The target was a bacterial death-on-curing family protein.

Target sequence: MNYIDIEFALKVHDMIIEKSGGMAGIKDQGQLESVLTHIQNDIYYPGFEDKLTHLIFSIIQFHMFIDGNKRTSISLGLYFMNLNHYTFADDDFILNMEDIVVGVAEGKITKLELKDLLTQLLK

Starting antibody Fv, numbered sequentially along each chain: VH: QVQLVQSGAEVKKPGASVKVSCKAFGYSFLESVIHWVRQAPGQGLEWVGWIRIYNGDTNYAQKFQGRVTMTRDTSISTAYMELSRLRSDDTAVYYCARFPLSPFEKEIWGQGTMVTVSS VL: DIQMTQSPSSVSASVGDRVTIACRASESNSKFLNWYQQRPGKAPQLLIYAVSSLQSGVPSRFSGSGSGTDFTLTINSLQPEDFATYYCQQNHGYQVTFGGGTKLEIK

Structure prediction before any mutation:
Amino acid sequence: MNYIDIEFALKVHDMIIEKSGGMAGIKDQGQLESVLTHIQNDIYYPGFEDKLTHLIFSIIQFHMFIDGNKRTSISLGLYFMNLNHYTFADDDFILNMEDIVVGVAEGKITKLELKDLLTQLLK
Amino acid sequence: QVQLVQSGAEVKKPGASVKVSCKAFGYSFLESVIHWVRQAPGQGLEWVGWIRIYNGDTNYAQKFQGRVTMTRDTSISTAYMELSRLRSDDTAVYYCARFPLSPFEKEIWGQGTMVTVSS
Amino acid sequence: DIQMTQSPSSVSASVGDRVTIACRASESNSKFLNWYQQRPGKAPQLLIYAVSSLQSGVPSRFSGSGSGTDFTLTINSLQPEDFATYYCQQNHGYQVTFGGGTKLEIK
């Protein structure tokens, strides 16, 4: 299992903001570091889908960045999948995830529902 | 308010079994792992095992293999620990706990359940 | 299973002192090392997670450090409420282990 490091995650967010606009910056770097560390704990996140779900959900639900949380969650999720040899077209993942991450941000999609959706996408 | 509430104190004889309950309030029970930790009088903390709530998976400390069973009932947000073939050195306070996974989750410990094993 | 060795088993100190507590793991796995405080008659409370990260609401006089097999909890400028027992805790794969504890007593 290959994991995202904090400095790369911050660079991804910077690139998102550069392309899409909005305010750069992270609200609490310690929270993102904690998420990136805790997904490595197989007691709580035994499957890749558990790890991916927690990463995406946490960035959106807890507003880790000033702006770009939904786009950054998708981009880091895609990178995490690529690091672990999940192969499919990047555009397909982005398209499938656009409405899903809005639903998470609006509280319409729970963490367990997000896990089910991501599990299907990974098949 | 987020809390774990355990069943009351138990007095048992050697060879008996005890089942301690741990009821969760104020958070998503299904998305948690419940740990059981015991502490004999005047002694340190000893991990007994955990249960992953959404699927019932368990893992036990080697010392308790074959004597402990952890279960849950998701309809009432309750985890259970049953310890069989009790002996006097099982006398301890038994805690259930949800250990924090991230800064978004608080560490929650139950109040503890005293189990006394005496002849 | 991984063994966790704490030292010292007890320490006497005065208010205002600096105290250092050591924890050694039998195998290297530094990412999930936690420190707990237990006051008499109370459930344990998390102080430090992931070696050095301070839990919300924990005073900054507490700090954690270490890597590999060797870890340290430091309390700067000891306060009356800090007289308690301290435990390190680590998980390795699916198993969890507590250290034997260090009782911090008033001198």

All structures and outcomes described here were predicted by computation, and none was measured experimentally.

## Variant 1: VH V33F

VH V33F was predicted to weaken binding greatly. In the starting design, which served as the first baseline, Val33 of CDR-H1 rested against target Tyr44. The variant could not be placed reliably, so its contacts were unknown, but a phenyl ring may have been too bulky for this site. Valine was retained.

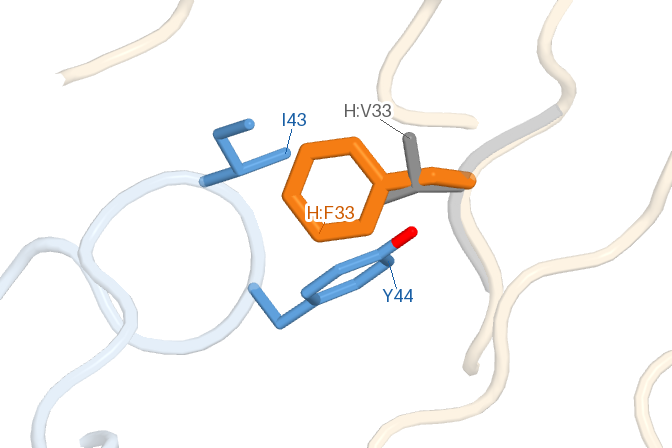
VH V33F laid onto the starting pose near target Ile43 and Tyr44, with the old side chain gray, the new one orange and target residues blue. Dashes in these pictures mark polar contacts in a single prediction; the description keeps to bonds found in a majority of the models.

## Variant 2: VL F32S

The VL F32S substitution severely compromised predicted affinity and was discarded. Phe32 of CDR-L1 had lain across target Thr37, Gln40 and Asn41, a surface that serine was probably too small to cover. No dependable binding geometry emerged for the variant.

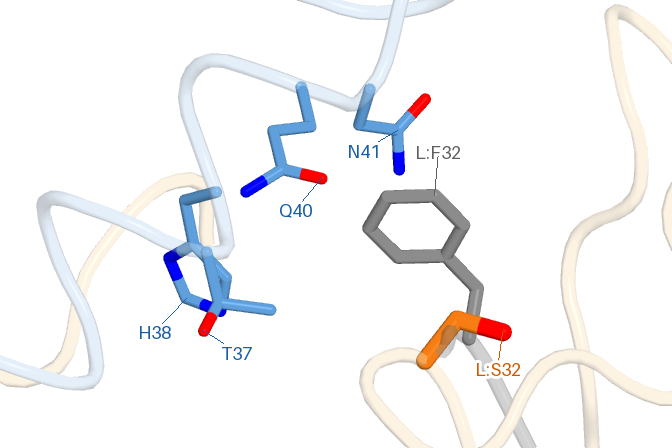
VL F32S with target Thr37, His38, Gln40 and Asn41.

## Variant 3: VL Y94L

The VL Y94L variant was modelled as a stronger binder and became the baseline. Tyrosine and leucine at this CDR-L3 position both contacted target Asp42 and Ile43, so the contacts did not explain the gain. A compact aliphatic side chain may simply have fitted the isoleucine better.

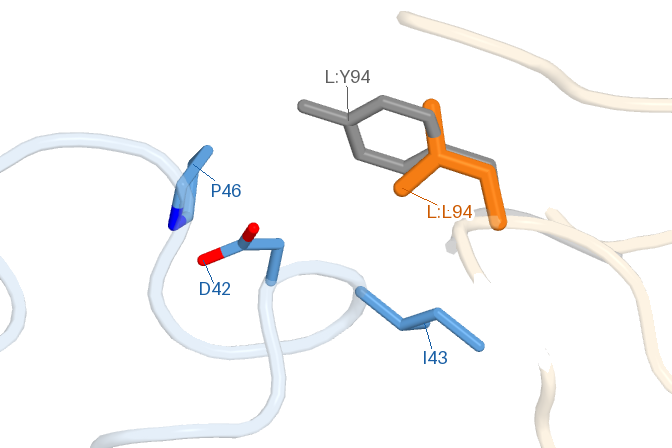
VL Y94L with target Asp42, Ile43 and Pro46.

## Variant 4: VH P103E

Following VH P103E, the antibody was expected to bind more tightly, and the substitution was carried forward. Pro103 of CDR-H3 had touched target Gln31 and Ser34. Glutamate kept only the serine contact, while neighboring VH Phe104 gained one with target Val35. With no salt bridge evident, the benefit may have come from relieving proline's constraint on the loop.

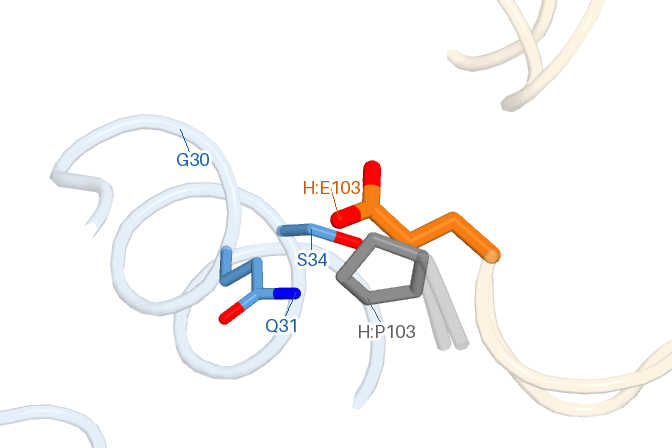
VH P103E with target Gly30, Gln31 and Ser34.

## Variant 5: VH S102G

Compared with the baseline, VH S102G ranked about equally for predicted binding and was not adopted. Ser102 of CDR-H3 had only grazed target His38 and His54, and glycine was similarly peripheral to target Ser34 and His38. VH Val33 gained a contact with target Ile43. The serine side chain appeared to contribute little.

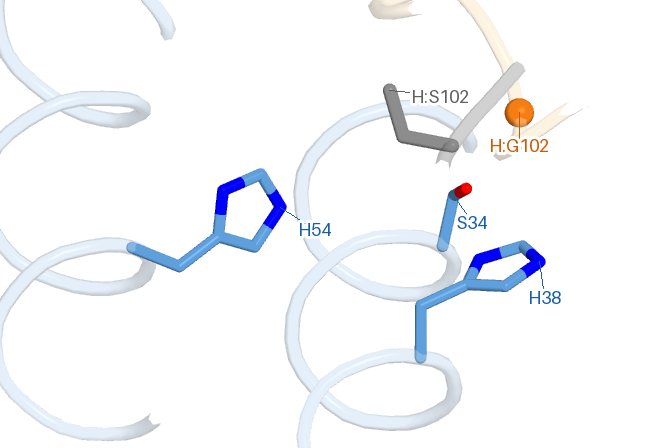
VH S102G with target Ser34, His38 and His54.

## Variant 6: VH E31K

Next to the baseline, VH E31K was computed to bind worse and was dropped. Glu31 of CDR-H1 had leaned on target Leu112, whereas lysine merely brushed target Lys111. Lost packing, perhaps with repulsion between the lysines, seemed to outweigh a new contact between VH Glu103 and target Gln31.

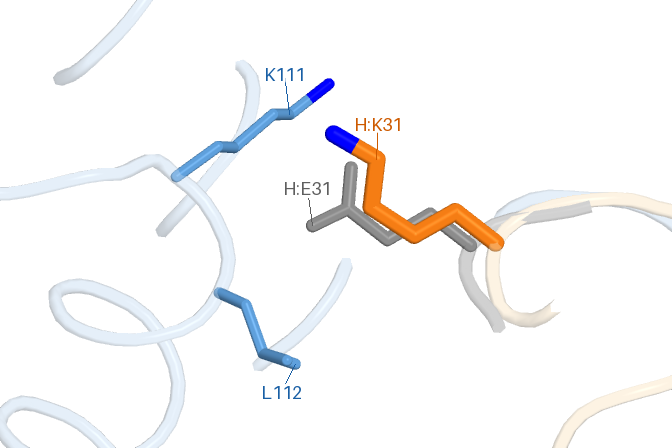
VH E31K with target Lys111 and Leu112.

## Variant 7: VH F104Y

VH F104Y left predicted binding essentially unchanged. Phe104 of CDR-H3 had nestled among target Gln31, Val35, Phe62 and Met64, but tyrosine kept only the glutamine contact. The contacts did not explain why losing the hydrophobic partners cost so little. Phenylalanine stayed.

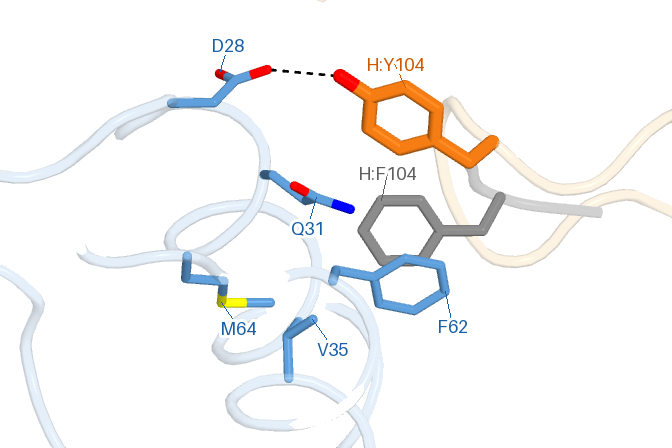
VH F104Y with target Gln31, Val35, Phe62 and Met64.

## Variant 8: VL F32T

The VL F32T substitution reduced modelled affinity and was not kept. Threonine made no persistent contact where phenylalanine had spanned target Thr37, Gln40 and Asn41. Together with the serine result, this suggested that a small hydroxyl-bearing side chain could not replace the broad ring, even against polar residues.

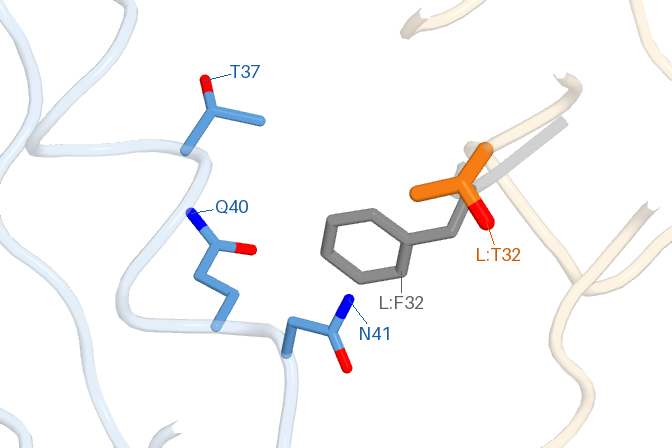
VL F32T with target Thr37, Gln40 and Asn41.

## Variant 9: VH E31L

The VH E31L variant was much like the baseline in predicted binding, and glutamate remained. Leucine preserved the contact with target Leu112 and added one with target Lys111. Negative charge therefore seemed dispensable here: both tolerated residues reached the target leucine, while lysine had not.

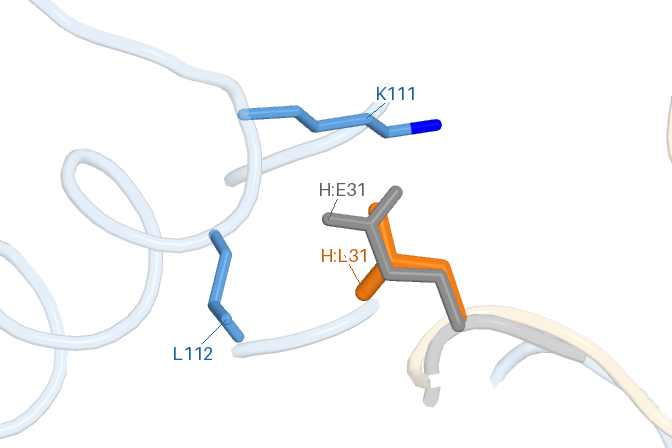
VH E31L with target Lys111 and Leu112.

## Variant 10: VH R52F

After VH R52F, the antibody was expected to bind far less tightly, so the baseline stood. Arg52 of CDR-H2 had hydrogen-bonded to the backbone of target Asp42 and Ile43 while resting on target Pro46. Phenylalanine kept the proline contact but had no side-chain donor. The lost bonds probably outweighed two gains elsewhere: a hydrogen bond from VH Tyr54 to target Asp116, and packing of VH Phe99 against target Tyr44.

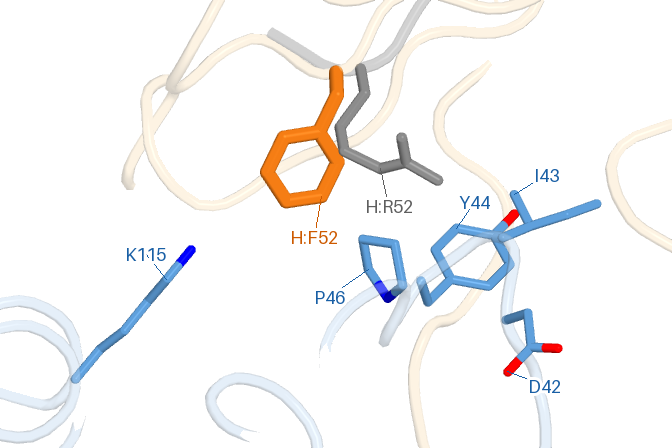
VH R52F with target Asp42, Ile43, Tyr44 and Pro46.

## Variant 11: VL K31I

Benchmarked against the baseline, VL K31I ranked about the same for computed binding and was set aside. Lys31 of CDR-L1 had hydrogen-bonded to target Gln40, whereas isoleucine only skimmed target Thr37 and Gln40. That bond was apparently worth little, as is common where water competes for polar groups.

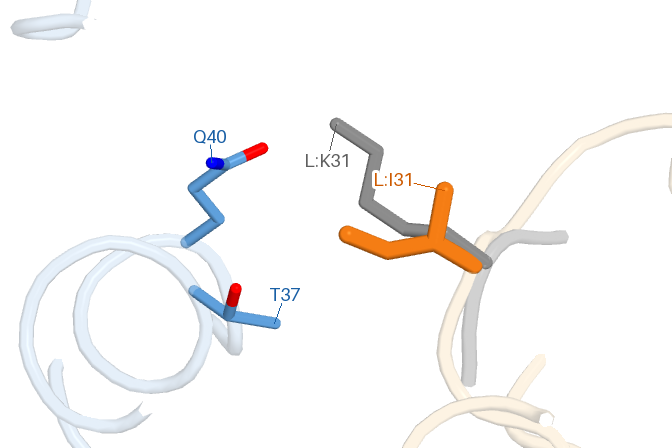
VL K31I with target Thr37 and Gln40.

## Variant 12: VH R52W

Relative to the baseline, VH R52W was predicted to bind worse, and arginine was retained. Tryptophan preserved the target Pro46 contact and the hydrogen bond to the target Ile43 backbone, but lost the bond to target Asp42. VH Phe99 again met target Tyr44. The penalty was smaller than with phenylalanine, consistent with the single indole donor partly replacing arginine's several donors.

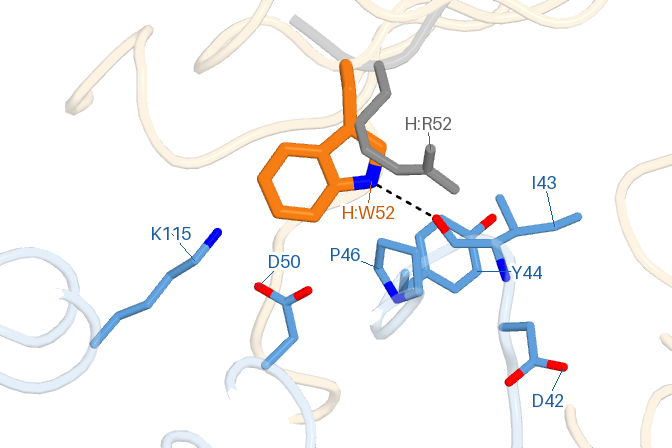
VH R52W with target Asp42, Ile43, Tyr44 and Pro46.

## Variant 13: VH E103Y

VH E103Y had little effect on modelled binding and was not carried forward. In place of glutamate's packing against target Ser34, tyrosine lay along target Asp28, Gly30 and Gln31, and its backbone hydrogen-bonded to that serine. VL Lys31 and VL Tyr49 gained packing against target Gln40 and Ser34, respectively, but VH Phe104 lost target Val35 and Phe62. These gains and losses may have cancelled.

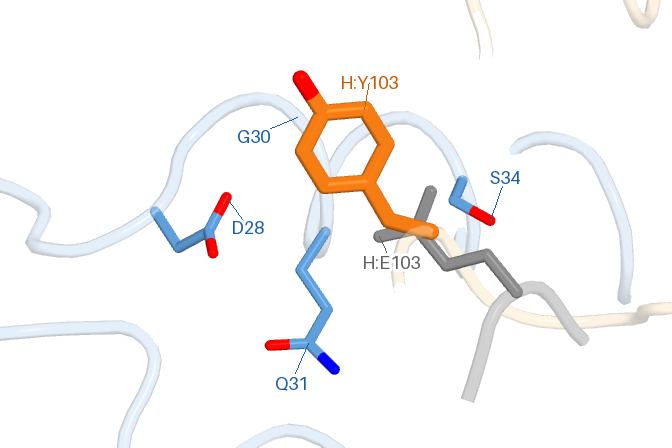
VH E103Y with target Asp28, Gly30, Gln31 and Ser34.

## Variant 14: VL N91E

The VL N91E substitution boosted predicted affinity and entered the baseline. Asn91 of CDR-L3 had hydrogen-bonded to target Asn41 and sat against target Ile43. Glutamate kept both interactions and added a hydrogen bond to target Tyr44. Its longer reach plausibly brought an acceptor to the tyrosine hydroxyl without sacrificing existing contacts.

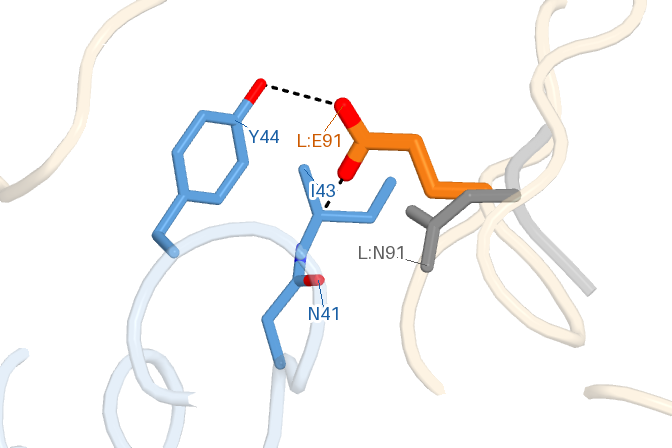
VL N91E with target Asn41, Ile43 and Tyr44.

## Variant 15: VH E103G

The VH E103G variant was computed to be a weaker binder than the baseline and was rejected. Glycine replaced side-chain packing against target Ser34 with a backbone hydrogen bond. Two hydrogen bonds disappeared elsewhere, one from the VH Leu101 backbone to target Tyr45 and one between VL Glu91 and target Tyr44. Glycine may have loosened CDR-H3 enough to disturb its surroundings.

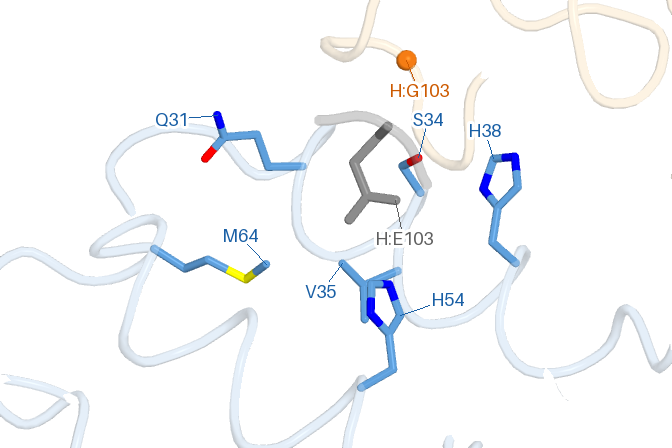
VH E103G with target Gln31, Ser34, Val35 and His38.

## Variant 16: VH Y54E

Following VH Y54E, the antibody was expected to bind about as tightly as the baseline. Tyr54 of CDR-H2 had contacted target Leu112. Glutamate instead formed a salt bridge with target Lys115 but also approached the like-charged target Asp50. Repulsion and lost packing may have offset the attraction, and tyrosine was kept.

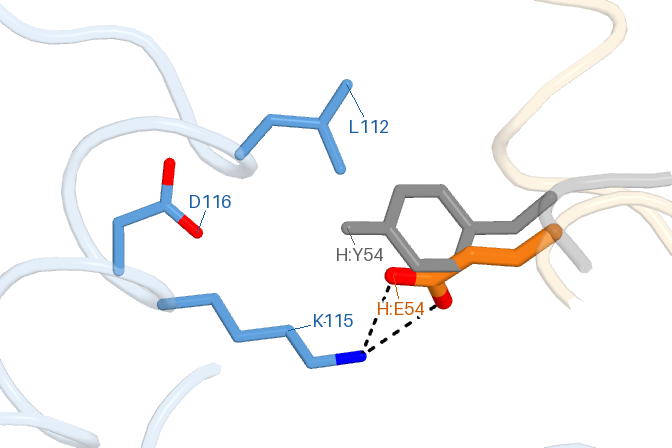
VH Y54E with target Leu112, Lys115 and Asp116.

## Final design

The best design combined VL Y94L, VH P103E and VL N91E. Its predicted binding was far better than that of the starting antibody, although the interface was modelled with only moderate confidence.

Final sequence: VH: QVQLVQSGAEVKKPGASVKVSCKAFGYSFLESVIHWVRQAPGQGLEWVGWIRIYNGDTNYAQKFQGRVTMTRDTSISTAYMELSRLRSDDTAVYYCARFPLSEFEKEIWGQGTMVTVSS VL: DIQMTQSPSSVSASVGDRVTIACRASESNSKFLNWYQQRPGKAPQLLIYAVSSLQSGVPSRFSGSGSGTDFTLTINSLQPEDFATYYCQQEHGLQVTFGGGTKLEIK

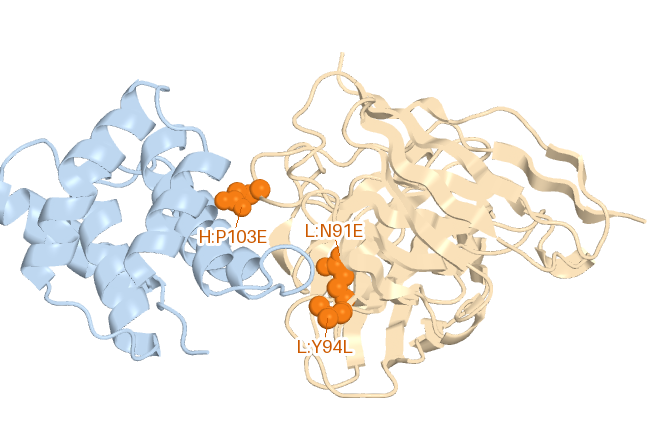
The final complex, with the target pale blue, the antibody pale orange and the substituted side chains as orange spheres.

## What the predictions favored

The modelled interface centered on the target loop from Asn41 to Pro46. There the predictions favored multiple hydrogen-bond donors at VH 52 (arginine), a long acceptor at VL 91 (glutamate) and leucine over tyrosine at VL 94. VH Val33, His35, Trp50 and Leu101 also lined this loop, although only the valine was varied.

Along the adjoining target helix, the predictions favored a broad aromatic ring at VL 32 and, at VH 103, glutamate or tyrosine over proline or glycine. VH 54, VH 102, VH 104 and VL 31 each tolerated the one substitution tried, and VH 31 accepted either glutamate or leucine.

The changes to avoid, according to the predictions, were a bulky ring at VH 33, small polar residues at VL 32, lysine at VH 31, glycine at VH 103 and aromatic replacements for VH Arg52 that gave up hydrogen bonds to the target backbone.